Student: The target is nitrogen fixation nifHD region GlnB-like protein 2 from Methanobacterium ivanovii: MKEIIAIIRPNKINRTKEVLDALGFSSMTANAVFGRGRQKAIVGEVTFAIQNKDLREEEGSMRYIPKRMISLVVPDEDASLVVESIMKVNKTGQIGDGKIFVCPIEDAVRVRTKESGEDAIL

The starting nanobody, numbered sequentially along its chain, is: EVQLVESGGRLVRTGGSLRLSCAASGSTIGTYIVGWFRQAPGKEREVVALIYGDDGRIWHADFVKGRFTISRDNAKNTVYLQMNSLKPEDTAVYYCAAIDTDAGKTYWGQGTQVTVSS

Every structure and every shift in binding here comes from computation, not measurement. What does the first swap, D102E in the binder's CDR3, do?

Tutor: Predicted affinity is essentially unchanged. Aspartate and glutamate both make a backbone hydrogen bond with the target's R15. The swap keeps the negative charge and adds one carbon of reach, which finds no new partner, so the starting design remains the running best.

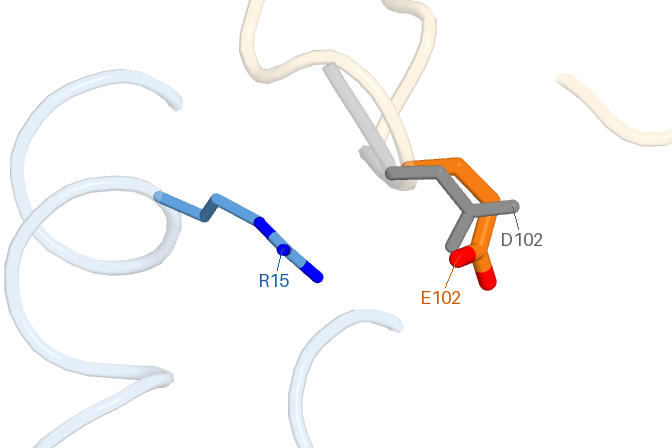
D102E beside target R15, with the old side chain in gray, the new one in orange and target residues in blue. Dashes in these pictures mark polar contacts in a single prediction; only those that persist from model to model count as bonds in the text.

Student: What about the same substitution in CDR2, D54E?

Tutor: It is level with the start by the score. The binder's D54 only grazes target K88, and the longer glutamate makes no lasting contact. Binder Y52 also loses its hydrogen bond to the backbone of target L81. The swap is dropped.

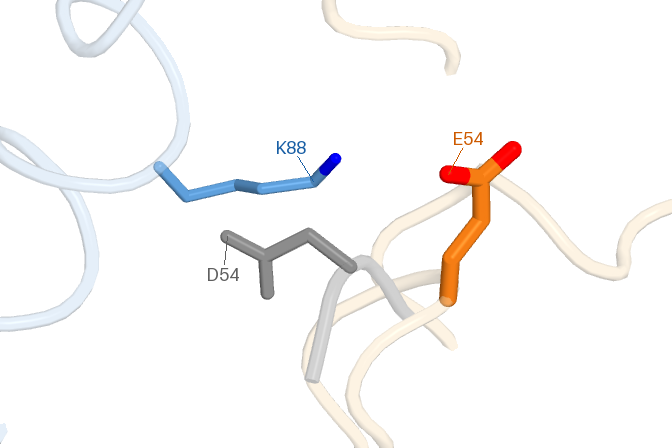
D54E, shown with target K88.

Student: How does I33Y in CDR1 fare?

Tutor: It is predicted to impair binding. Isoleucine rests against target K88, whereas tyrosine lies against target L23 and S85 and hydrogen bonds to both the backbone and side chain of that serine. Meanwhile, binder T31 and Y52 lose hydrogen bonds to target K88 and L81, and binder D54 comes near the similarly charged target E84. Those disturbances may outweigh the new bonds. I33 stays.

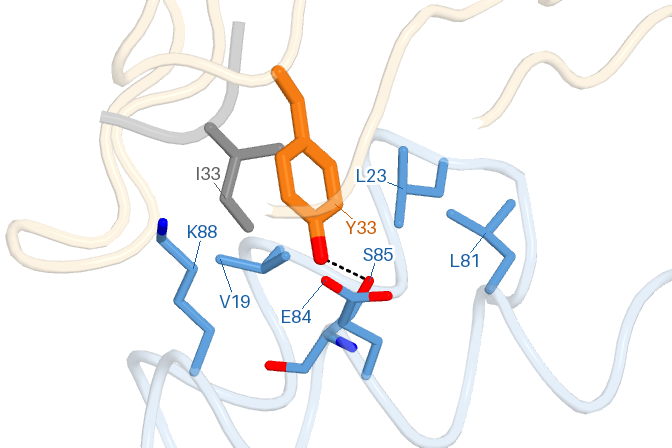
I33Y among target V19, L23, L81, E84, S85 and K88.

Student: And Y52F in CDR2?

Tutor: That gives a better predicted binder. The tyrosine hydrogen bonds to target S85 and the backbone of L81 while leaning on E84, S85 and K88. Phenylalanine lacks the hydroxyl and gives up those bonds, and its ring settles against L81, E84 and S85 on the same target helix. In CDR3, binder T101 gains hydrogen bonds with target R15 and K88.

A hydroxyl must shed water to enter an interface, and its new bonds do not always repay that cost, so a plain ring may suit this spot better. The Y52F design becomes the running best.

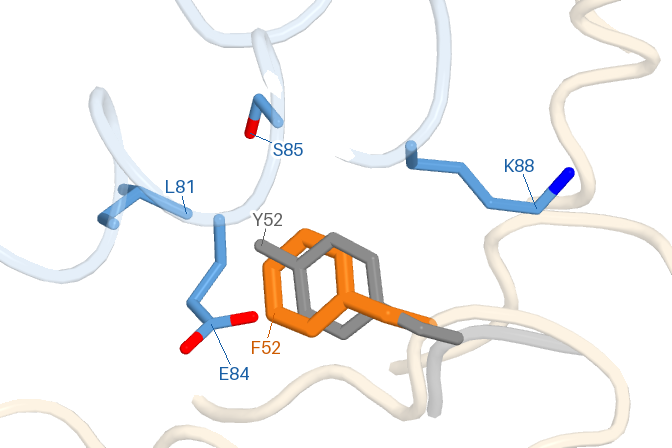
Y52F with target L81, E84, S85 and K88.

Student: With F52 in place, what comes of L50V, also in CDR2?

Tutor: Predicted affinity increases. Leucine only brushes target L23 and L81, yet the shorter valine sits against L81. The binder's W59 gains a hydrogen bond to the backbone of target E77, and its I99 gains contact with target V19 and A22. A compact side chain here plausibly lets the surrounding surfaces fit together more closely. V50 is carried forward alongside F52.

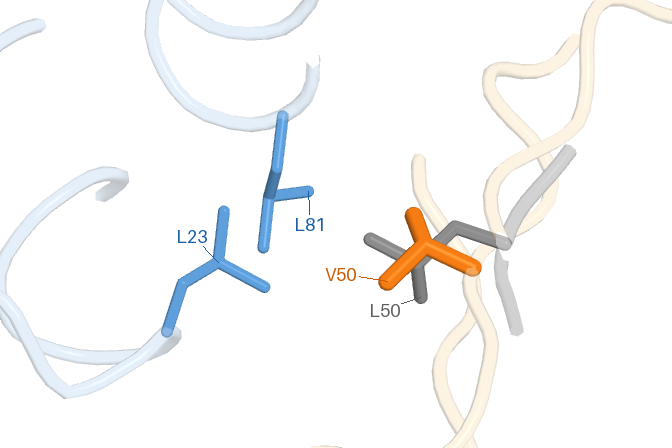
L50V with target L23 and L81.

Student: What happens with I33L+D54E, across CDR1 and CDR2?

Tutor: The pair is predicted to leave binding about the same. Binder position 33 trades contact with target K88 for S85, and E54 again finds no stable partner. Binder T101 picks up target V19 and K88, but the bond from binder W59 to target E77 goes. The contacts seem to be redistributed without net benefit, and neither swap is kept.

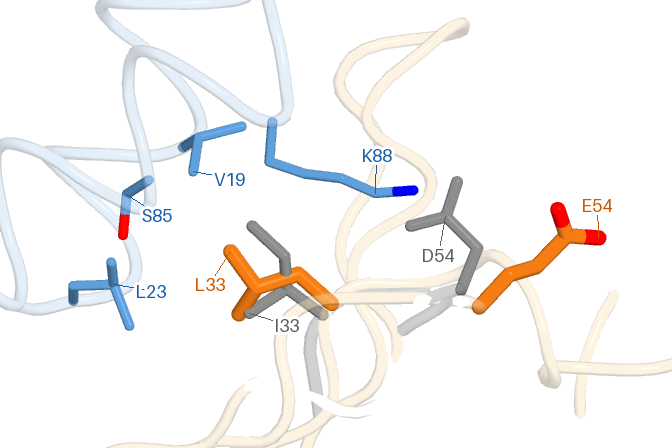
I33L+D54E with target V19, L23, S85 and K88.

Student: What does I99W do in CDR3?

Tutor: The result is inferior by the score. Isoleucine covers a hydrophobic patch formed by the target's helical V19, A22 and L23, while tryptophan reaches only V19 and A22. The binder's framework residues F37 and V47 also lose their contacts with target L23 and L81. The large, rigid ring may prop the surfaces apart, and the running best keeps I99.

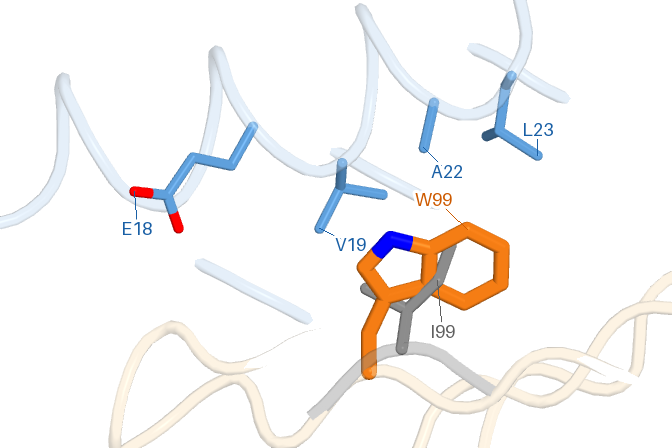
I99W facing target E18, V19, A22 and L23.

Student: How about I58L in CDR2?

Tutor: There is no appreciable change in predicted affinity. Neither side chain holds a contact with the target, although binder R57 and W59 on either side belong to the interface. Each of those neighbours loses an interaction, apparently at little cost. The swap is left behind.

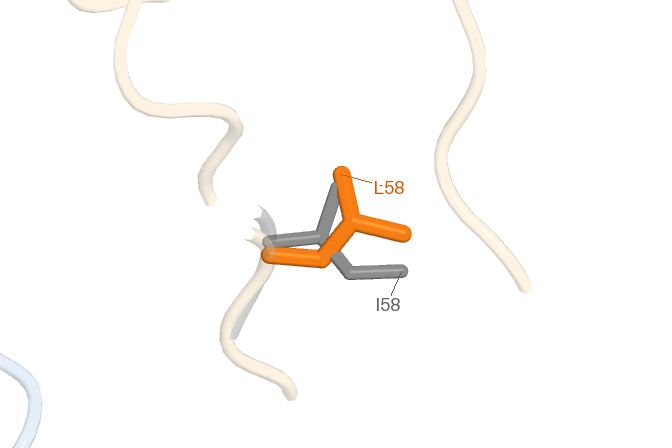
I58L, with no target residue near enough to draw.

Student: And the round with T31D, in CDR1?

Tutor: It is neither a better nor a poorer predicted binder. Aspartate keeps the threonine's backbone hydrogen bond with target K88 and adds a salt bridge to it. However, binder I99 slips away from target V19 and A22. That loss may cancel the gain, or the salt bridge may be worth little in competition with water. T31 remains.

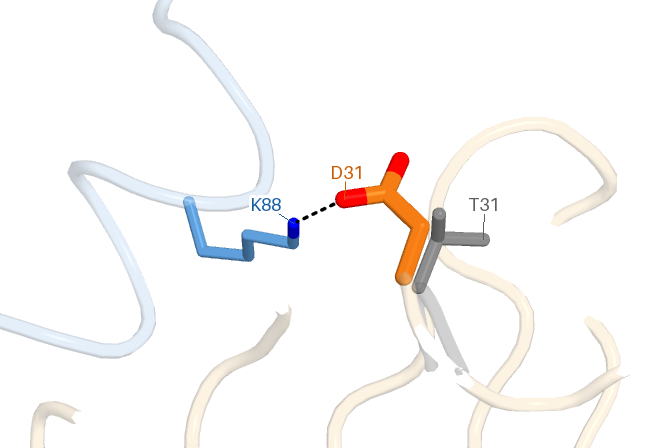
T31D next to target K88.

Student: What is the outcome of D102E+A103T in CDR3?

Tutor: Together they are predicted to improve binding. The local contacts do not explain why: binder position 102 keeps its backbone hydrogen bond with target R15, and threonine at 103 only skims R15, as alanine does. Farther off, target K88 changes partners, leaving binder T31 and I33 to meet binder F52 and form a salt bridge with binder D55. That aspartate also approaches the negative target E84.

D102E alone is neutral in the starting design, but that is a different background and A103T never appears alone, so the credit belongs to the pair. Both join the running best.

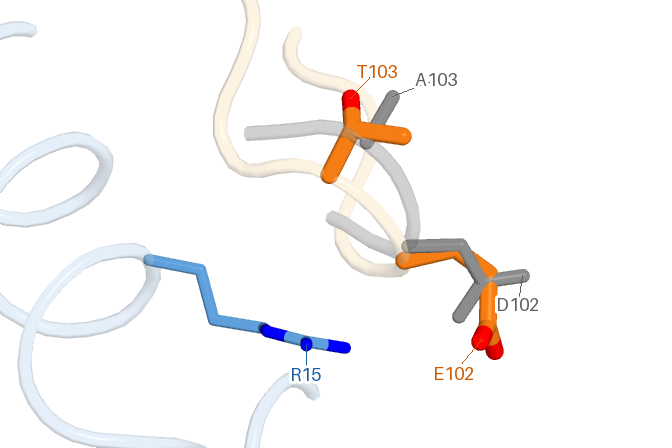
D102E+A103T near target R15.

Student: What follows from F52A in CDR2?

Tutor: Predicted affinity decreases sharply. The phenylalanine spans target L81, E84, S85 and K88, and with alanine the nanobody cannot be placed reliably on the target, so there are no new contacts to compare. A methyl group presumably cannot replace the ring's broad footprint on the helix. F52 is retained.

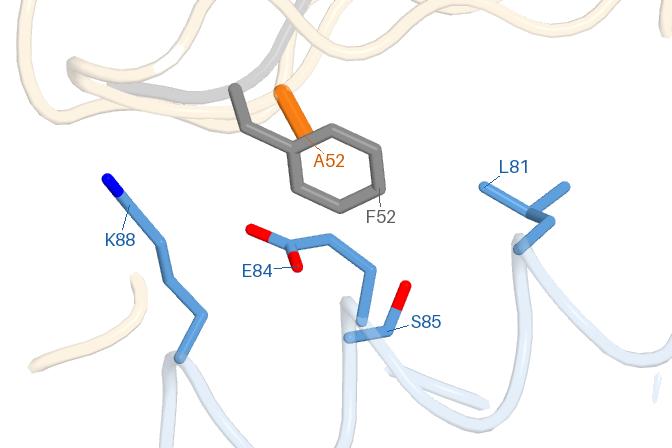
F52A, shown with target L81, E84, S85 and K88.

Student: How does I33W in CDR1 compare?

Tutor: By the score, it roughly ties with the running best. Isoleucine now touches target S85, while tryptophan spreads across target V19, S85, K88 and V89. Binder F52, though, loses target L81 and S85, so the two rings may compete for one surface. Since tryptophan is tolerated here, size alone is unlikely to explain the earlier tyrosine result. I33 stays.

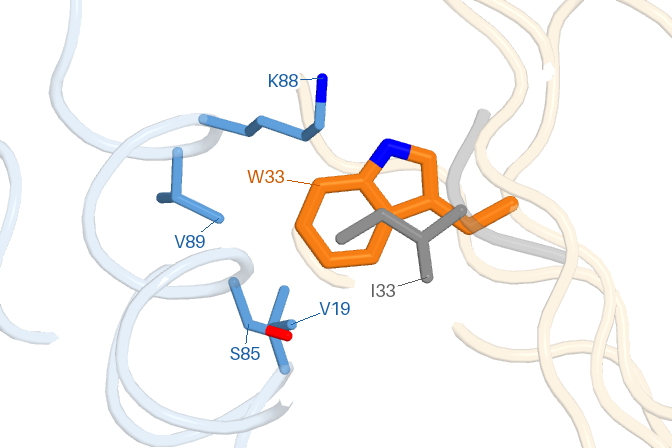
I33W amid target V19, S85, K88 and V89.

Student: What about T31S in the same loop?

Tutor: Predicted binding holds steady. Threonine has no persistent target contact by this stage, and serine makes only a glancing one with target K88. That lysine shifts back toward binder I33 and away from binder F52 and D55, which suggests the D55 salt bridge is dispensable. The swap is not adopted.

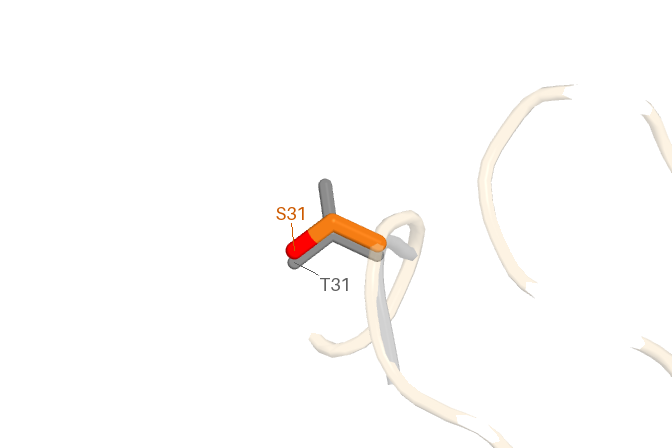
T31S, with no target residue close enough to show.

Student: And V50I+G104D, in CDR2 and CDR3?

Tutor: That design is a far poorer predicted binder. Isoleucine adds target L23 to the valine's contact with L81. Where glycine lightly meets target R15, E18 and V19, aspartate presses against R15 and E18 and forms a salt bridge with R15. Elsewhere, binder I33 moves from target S85 to K88.

The added contacts do not account for the drop. Extra bulk at binder position 50 would fit valine's earlier advantage over leucine, but D104 also puts a negative charge beside target E18 and removes glycine's flexibility. Either swap or both could be responsible, and both are discarded.

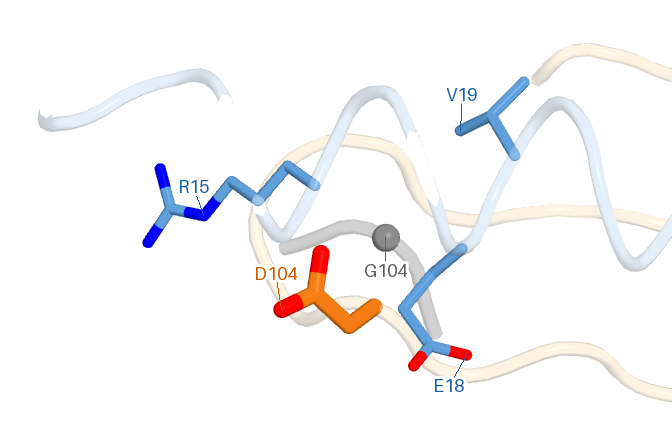
G104D with target R15, E18 and V19.

Student: Which design comes out best overall?

Tutor: The one carrying L50V+Y52F+D102E+A103T. It is far superior to the start by the score, with moderate confidence in its modelled interface. Its sequence is: EVQLVESGGRLVRTGGSLRLSCAASGSTIGTYIVGWFRQAPGKEREVVAVIFGDDGRIWHADFVKGRFTISRDNAKNTVYLQMNSLKPEDTAVYYCAAIDTETGKTYWGQGTQVTVSS

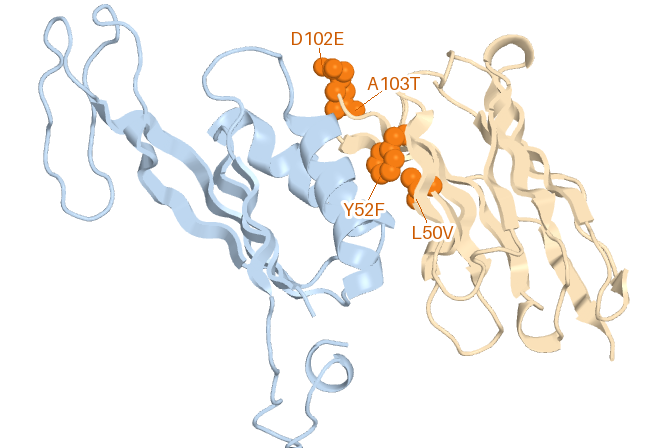
The whole final complex, with the target in pale blue, the binder in pale orange and side chains that differ from the start as orange spheres.

Student: So what does this target want from a binder?

Tutor: The predictions favor closely fitting hydrophobic side chains against its helices. On the target's L81 to K88 stretch, that means a ring at binder position 52, with phenylalanine preferred to tyrosine, and a compact valine at 50, supported by binder V47 and W59. On the target's V19, A22 and L23 patch, it means isoleucine rather than tryptophan at binder position 99, with binder F37 and T106 alongside.

Around that core, the model pairs binder R57 with target E84, rests binder T101 on target K88 and V89, and links binder E102 to target R15 through a backbone hydrogen bond. E102 and T103 are favored as a pair, while the swaps tried at binder positions 31, 54 and 58 matter little.

The predictions argue against alanine at 52, tyrosine at 33 and the V50I+G104D combination. They also show that an extra hydrogen bond or salt bridge need not raise predicted affinity, so each swap is best judged by what happens across the whole interface.